Mutating a nanobody against a helix-turn-helix transcriptional regulator

The nanobody covers a surface of helices, adjoining loops and a little strand on its target, a helix-turn-helix transcriptional regulator from Alphaproteobacteria. The patch combines leucine, methionine and alanine side chains with exposed backbone and some basic residues.

Target sequence: MSLDTEGVTITAGQMKAARALLGMSGEGLAKLSGVSLVTIRRAESARGLAGMMRANADAIRRALNAAGIGFIPENGGGAGVRLRKPGEQH

Starting nanobody: QVQLVESGGGLVQAGDSLRLSCAASGRTSDIKAMAWFRQAPGKEREFVAAIFWSSGSTYYADSVRGRFTISKDNAKNTVNLRMNSLKSEDTAIYYCAASDIDFSGPPGIEVLYNYWGQGTQVTVSS

Structure prediction before any mutation:
């Protein structure tokens, strides 16, 4: 059984794209999520989310979601993100 | 570390104008954006207007665009909301909010604002 999302709820690509959509710095995401800037920078490096604790990945995903990011799962295409429209369900 | 104090609320008649002010004190050099939100009785708090501090770019909720104007005074670390053509639907508690988060995306989302004033009542009678 593939458990490809059990320890990771967000990809590095989704993090970078979400921050770009929000025009948000890594420091800004750190403030919003409560995850250290060092952890965020490591997650967005070439190594990606390797070794990241699931709690940190979840906190980042929740913060981005609260800021208006919708996560698009892999389903025929690669994983992605978008800005939600006003009134759209989180 | 940032304190926000609103002023200028009151009772007015429909069609009148009113000017709200919000003075920021404390570590004001960290402020990246300031906004007004409002909450009518029995409703969720909603975005009204925002201004990005560095660029001066402004944003408005559709319900107030064309009637309200947000502006800032860098020297006094204040933001103002001029409200023209007031309607009974504008009756609410108006909250000043500030963000020290570096972002440039849509500014009408409450979680982006980590400093809040106590609010000032605006009542528009017909």
């Amino acid at each position: 059984m593939s458990l490809d999302t059990e320890g990771v709820t967000i990809t590095a690509g989704q993090m970078k794209a979400a921050r770009a959509l929000l025009g948000m710095s890594g420091e800004g995401l750190a403030k919003l999520s409560g995850v250290s800037l060092v952890t965020i920078r490591r997650a967005e490096s070439a190594r990606g989310l390797a070794g990241m604790m699931r709690a940190n990945a979840d906190a980042i995903r929740r913060a981005l979601n609260a800021a208006g990011i919708g996560f698009i799962p892999e389903n025929g295409g690669g994983a992605g993100v978008r800005l939600r429209k006003p009134g759209e369900q989180h | 570390q940032v304190q926000l104090v609103e002023s200028g609320g009151g009772l007015v008649q429909a069609g009148d104008s009113l000017r709200l002010s919000c003075a920021a004190s404390g570590r004001t050099s960290d402020i990246k954006a300031m906004a007004w939100f409002r909450q009518a009785p029995g409703k969720e708090r909603e975005f009204v207007a925002a201004i990005f501090w560095s660029s001066g770019s402004t944003y408005y909720a559709d319900s107030v665009r064309g009637r309200f104007t947000i502006s800032k005074d860098n020297a006094k670390n204040t933001v103002n909301l001029r409200m023209n053509s007031l309607k009974s639907e504008d009756t609410a508690i108006y909250y000043c909010a500030a963000s020290d988060i570096d972002f440039s995306g849509p500014p009408g989302i409450e979680v982006l604002y980590n400093y809040w004033g106590q609010g000032t009542q605006v009542t528009v009678s017909s």

Numbering is sequential along each chain and follows no antibody scheme. All binder residues discussed lie in CDR3, at positions 100 to 112, and lower numbers belong to the target. Each variant is compared with its parent, the best design so far. The structures and all effects on binding are a prediction model's presumably reasonable guesses, and none is measured.

1. The first variant has serine in place of Asp102 and alanine in place of Ser104. Asp102 rests against target Ser25 and shares a backbone hydrogen bond with it, while Ser104 pairs its backbone with target Leu22 and Gly23. Variant versus parent in predicted binding: a large advantage to the parent. The variant has no reliable pose, so neither its contacts nor each mutation's share of the loss can be read.

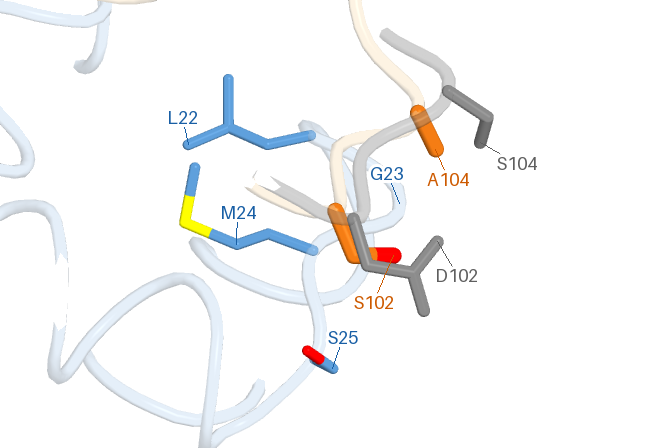
Serine in place of Asp102 and alanine in place of Ser104, laid onto the parent's pose by target Leu22 to Ser25, with old side chains gray, new ones orange and target residues blue. Each close-up shows one of several predicted models, with close polar atoms joined by dashes; the text goes by what most predictions agree on, which may be fewer bonds.

2. Tryptophan goes in place of Asp100, whose backbone hydrogen-bonds to target Lys31, and asparagine in place of Asp102, the partner of target Ser25. This variant is predicted to be a far weaker binder than the parent. It cannot be placed on the target with confidence. Added bulk or the removal of two negative charges could be responsible.

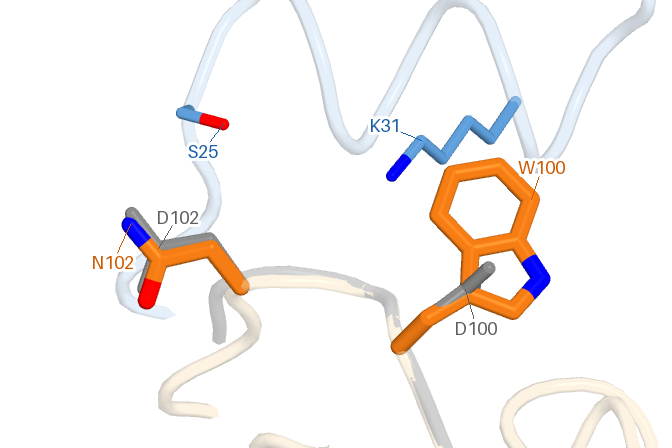
Tryptophan in place of Asp100 and asparagine in place of Asp102, laid onto the parent's pose by target Ser25 and Lys31.

3. Aspartate goes in place of Leu112, which only grazes target Met24 and Ala67. The computed call on binding is strongly unfavorable. Again no dependable pose emerges. A charge may be costly beside these nonpolar residues, even where the original contact is light.

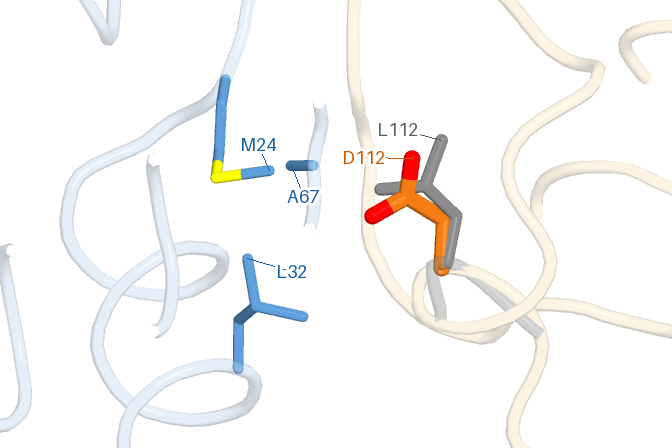
Aspartate in place of Leu112, laid onto the parent's pose by target Met24, Leu32 and Ala67.

4. This variant has serine in place of Gly105 and arginine in place of Ile109. Gly105 shares a backbone hydrogen bond with target Leu22, and Ile109 lies against target Ala67. As a result of the pair, predicted affinity increases, and the variant becomes the parent. Ser105 keeps the bond and adds packing against Leu22. Arg109 covers target Ala67 and Gly68 and bonds to the backbone of Arg84, although this brings two positive charges close. Binder Asp102 loses its packing against Ser25. The added contacts plausibly outweigh these costs, but neither mutation can be credited alone.

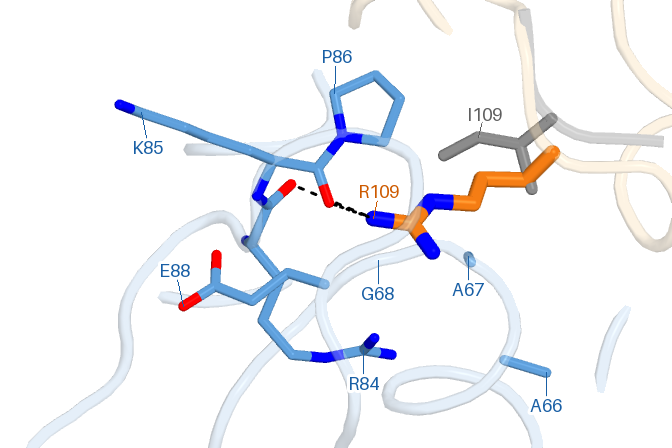
Arginine in place of Ile109, near target Ala67, Gly68 and Arg84.

5. Leucine goes in place of Val111, which sits against the target's helical residues Leu32, Ala66 and Ala67. With this mutation, the nanobody is expected to bind far less avidly. Leu111 keeps Leu32 and Ala66 but loses Ala67, while binder Ile101 and Asp102 gain packing against target Met24 and Ser25, respectively. The longer side chain may fit poorly and shift the loop.

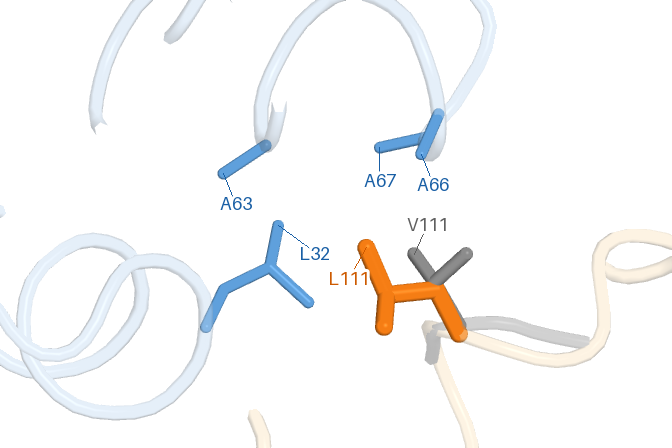
Leucine in place of Val111, near target Leu32, Ala63, Ala66 and Ala67.

6. Tryptophan goes in place of Arg109, which contacts target Ala67, Gly68 and the backbone of Arg84. In terms of modelled binding, this is an improvement over the parent, and it is carried forward. Trp109 gives up the hydrogen bond but spreads across target Ala67, Gly68, Arg84, Lys85 and Pro86. A broad, neutral ring probably suits this surface, covering more of it without repelling Arg84.

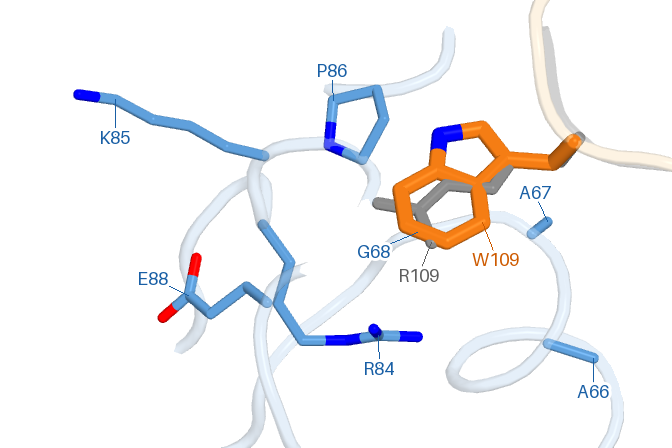
Tryptophan in place of Arg109, near target Ala67, Gly68 and Arg84 to Pro86.

7. Threonine goes in place of Asp102, which touches and hydrogen-bonds to target Ser25, and tyrosine in place of Ser104, whose backbone pairs with target Leu22. Set against each other for predicted binding, the parent has a large advantage over the variant. Thr102 has only a backbone bond to Ser25, and Tyr104 keeps its bond while leaning on target Gly23. Binder Phe103 and Pro106 gain packing, but Asp100 loses its backbone bond to target Lys31 and Ile101 its packing there. The pair may unsettle that end of the loop.

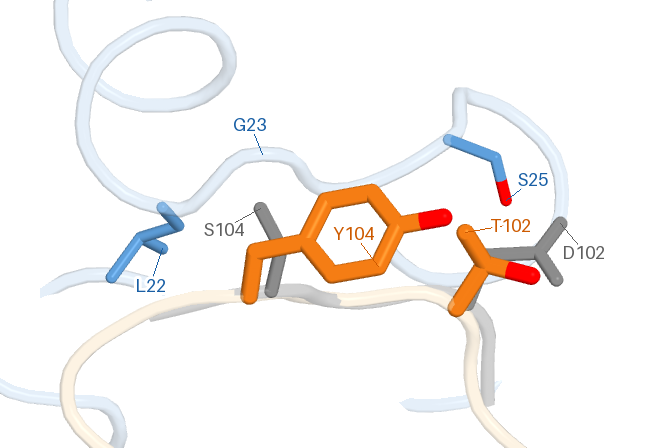
Threonine in place of Asp102 and tyrosine in place of Ser104, near target Leu22, Gly23 and Ser25.

8. Histidine goes in place of Phe103, which in this parent only brushes target Leu22, Gly23 and Met24. The variant is modelled as a much weaker binder. His103 nevertheless settles against Met24, so the contacts do not explain the loss. A more polar ring may suit these nonpolar neighbors less well.

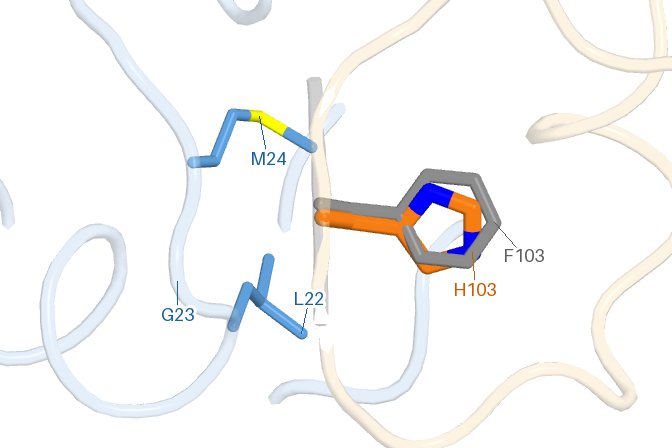
Histidine in place of Phe103, near target Leu22, Gly23 and Met24.

9. Valine in place of Phe103 comes with isoleucine in place of Pro106. The phenylalanine lightly touches target Leu22 to Met24, and the proline just reaches target Leu83. The predicted effect on binding is very unfavorable. Val103 meets Met24 and Ile106 meets target Pro86, gains that leave the result unexplained. Losing either ring might alter the loop's shape.

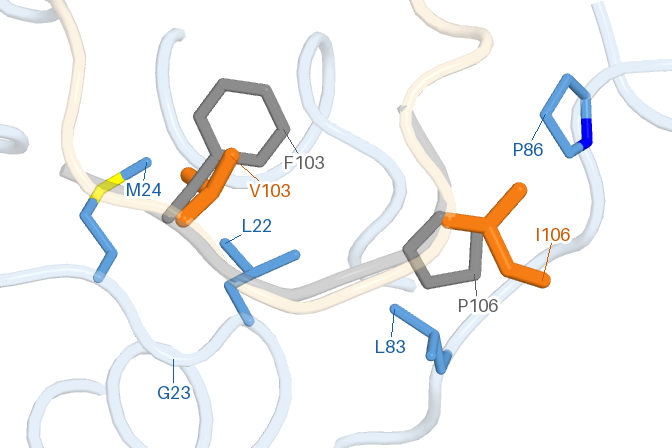
Valine in place of Phe103 and isoleucine in place of Pro106, near target Met24, Leu83 and Pro86.

10. Leucine in place of Val111 returns, now in the parent carrying Trp109, where valine still contacts target Leu32, Ala66 and Ala67. As a result, computed affinity decreases. Leu111 keeps Leu32 and Ala66 and trades Ala67 for target Ala63. Leucine loses Ala67 in both backgrounds, which suggests that it is too long to sit where valine does.

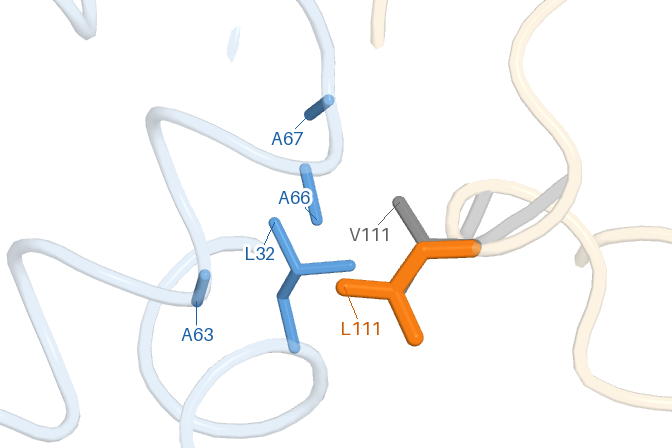
Leucine in place of Val111, beside target Leu32, Ala63, Ala66 and Ala67.

11. Serine goes in place of Phe103, removing the ring that skims target Leu22 to Met24. With serine, the nanobody is predicted to bind much less avidly. Ser103 bonds to the backbone of Leu22 and touches Met24. Its binder neighbors gain backbone bonds, while Asp100 loses its backbone bond to target Lys31. As with histidine and valine, closer contact with Met24 accompanies a loss, so phenylalanine may matter for supporting the loop's conformation.

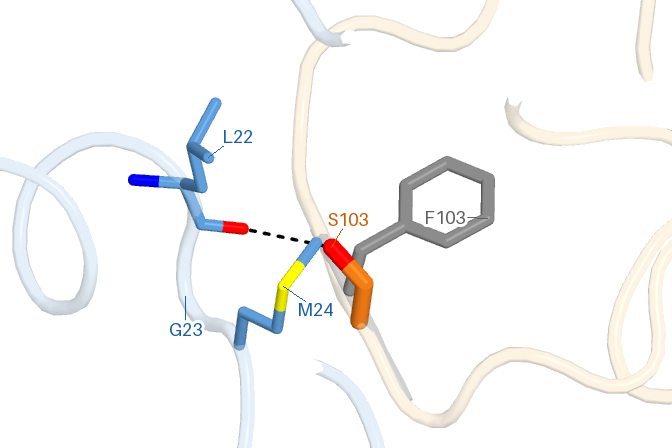
Serine in place of Phe103, near target Leu22, Gly23 and Met24.

12. Asparagine goes in place of Trp109, which spans target Ala67, Gly68 and Arg84 to Pro86. In terms of predicted binding, this is a step backward from the parent. Asn109 touches only Ala67 and bonds to its backbone. That bond apparently cannot replace the ring's broad coverage.

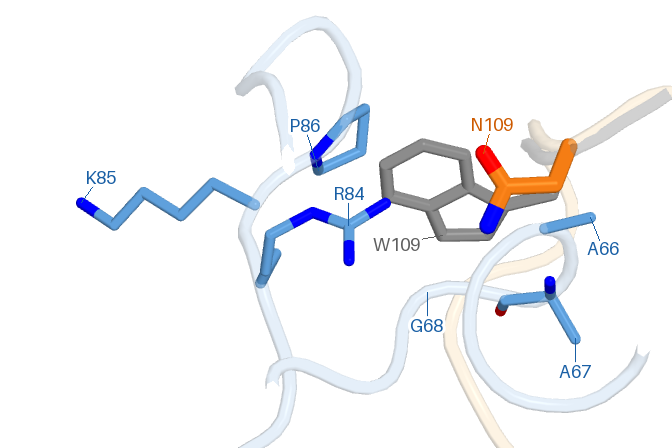
Asparagine in place of Trp109, near target Ala67, Gly68 and Arg84 to Pro86.

13. Asparagine goes in place of Asp100, which engages target Lys31 through packing, a salt bridge and a backbone hydrogen bond. Variant versus parent in computed binding: about a tie, and the parent stays. Asn100 retains only the backbone bond. The salt bridge seems to add little, perhaps because water competes for both charges.

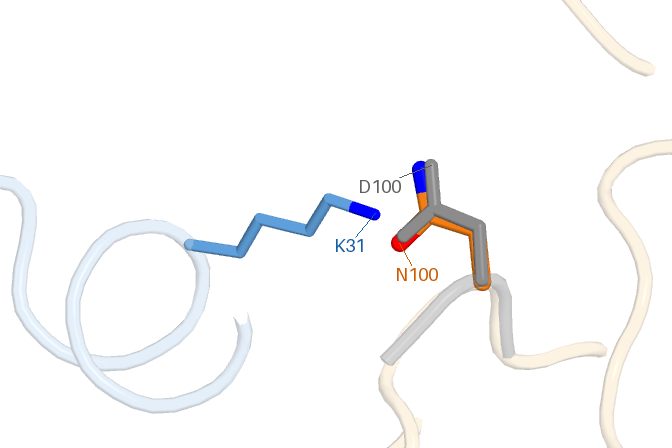
Asparagine in place of Asp100, near target Lys31.

14. Asparagine goes in place of Pro106, which makes only glancing contact with target Leu83. The variant is a stronger predicted binder and becomes the parent. Asn106 nestles against target Leu22 and Leu83 and bonds to the backbone of Ala67. Binder Asp102 and Ser104 gain backbone bonds to target Ser25 and Gly23, and Phe103 closes onto Met24, although Asp100 loses its backbone bond and Ser105 its packing. The amide probably supplies an anchor, and removing proline's constraint may help the loop settle.

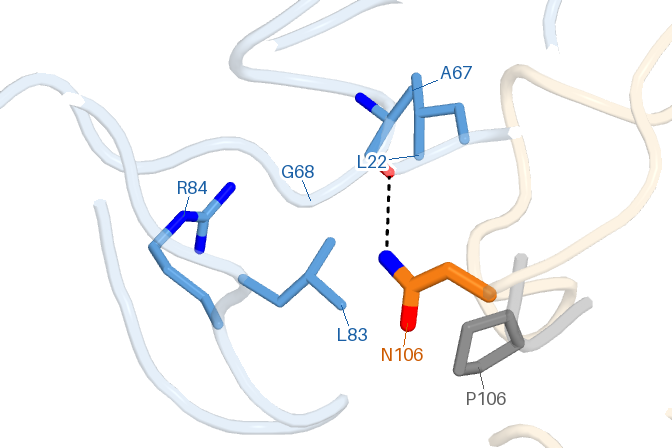
Asparagine in place of Pro106, near target Leu22, Ala67 and Leu83.

15. Serine goes in place of Trp109, whose ring still covers target Ala67, Gly68 and Arg84 to Pro86. The call on modelled binding is unfavorable. Ser109 touches Ala67 and bonds to the backbone of target Ala66. Elsewhere, hydrogen bonds rearrange, binder Asp100 loses its salt bridge and Phe103 its packing. As with asparagine here, a small polar residue likely leaves too much surface uncovered.

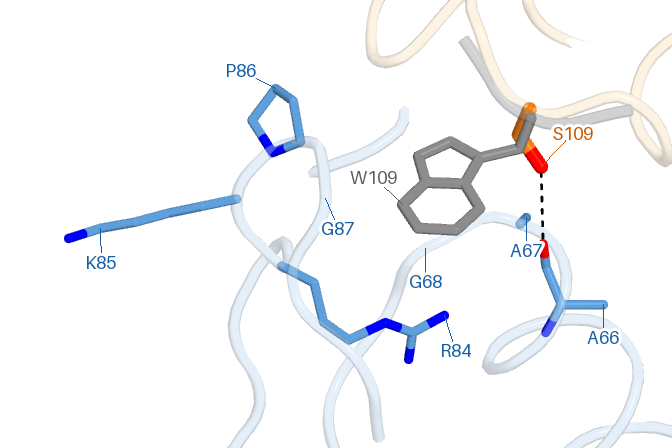
Serine in place of Trp109, near target Ala66, Ala67 and Arg84 to Pro86.

16. Arginine in place of Ser105 comes with alanine in place of Gly108. Ser105 bonds to the backbones of target Leu21 and Leu22, and Gly108 scarcely reaches target Pro86. Predicted affinity roughly holds, and the parent is retained. Arg105 keeps those bonds, adds one to the backbone of target Ala20 and lies against Leu22, while Ala108 remains marginal. The cost of ordering a long side chain may offset the extra contacts.

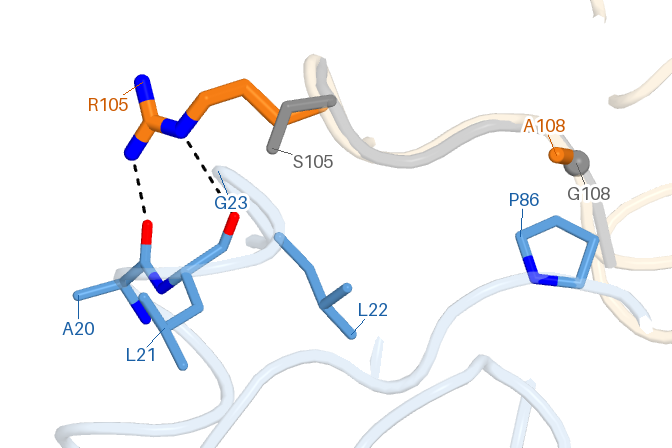
Arginine in place of Ser105 and alanine in place of Gly108, near target Ala20 to Gly23 and Pro86.

17. Alanine goes in place of Val111, which rests on target Leu32, Ala66 and Ala67. With alanine, the nanobody is expected to bind about as before, and the parent stays. Ala111 touches only Ala66. Taken with the leucine variants, this suggests that avoiding bulk matters more here than making every contact.

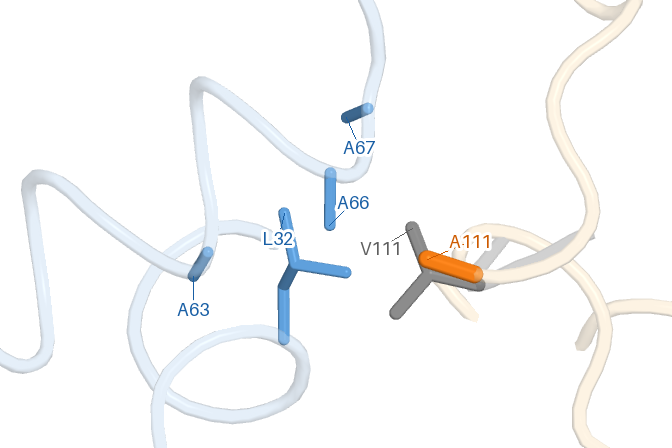
Alanine in place of Val111, near target Leu32, Ala63, Ala66 and Ala67.

The best design is variant 14, with serine in place of Gly105, asparagine in place of Pro106 and tryptophan in place of Ile109. It is predicted to bind far better than the starting nanobody, and its interface is modelled with confidence.

Final sequence: QVQLVESGGGLVQAGDSLRLSCAASGRTSDIKAMAWFRQAPGKEREFVAAIFWSSGSTYYADSVRGRFTISKDNAKNTVNLRMNSLKSEDTAIYYCAASDIDFSSNPGWEVLYNYWGQGTQVTVSS

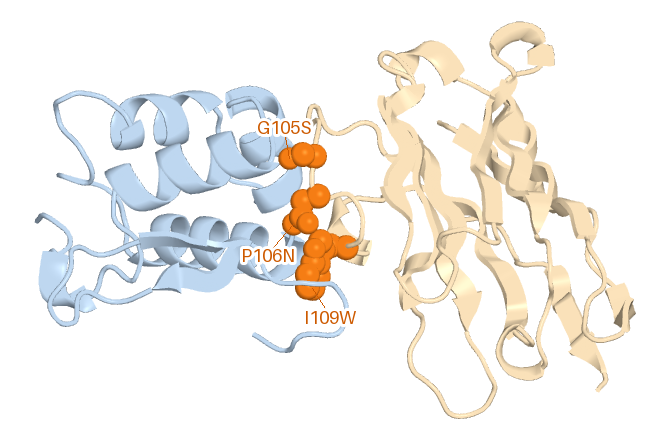
The whole final complex, with the target pale blue, the binder pale orange and the side chains that differ from the start as orange spheres.

The predictions favor a CDR3 that pairs its backbone with target Leu22, Gly23 and Ser25 through binder positions 102, 104 and 105. They favor a broad, neutral aromatic at 109, reaching from target Ala67 to Pro86, and asparagine at 106, where it can both pack and hydrogen-bond. Position 103 does best with phenylalanine despite its modest contacts, and 111 with a small nonpolar residue, valine or alanine. Binder Ile101 lies against target Gly28, Lys31 and Leu32, but no alternative is tested. Position 100 accepts aspartate or asparagine, and 105 accepts serine or, alongside alanine at 108, arginine.

The predictions argue against leucine at 111, aspartate in place of Leu112, small polar residues at 109 and every tested replacement of Phe103. Keeping Asp102 and Ser104 is prudent, although they are only ever mutated together with another residue, so their individual importance remains uncertain.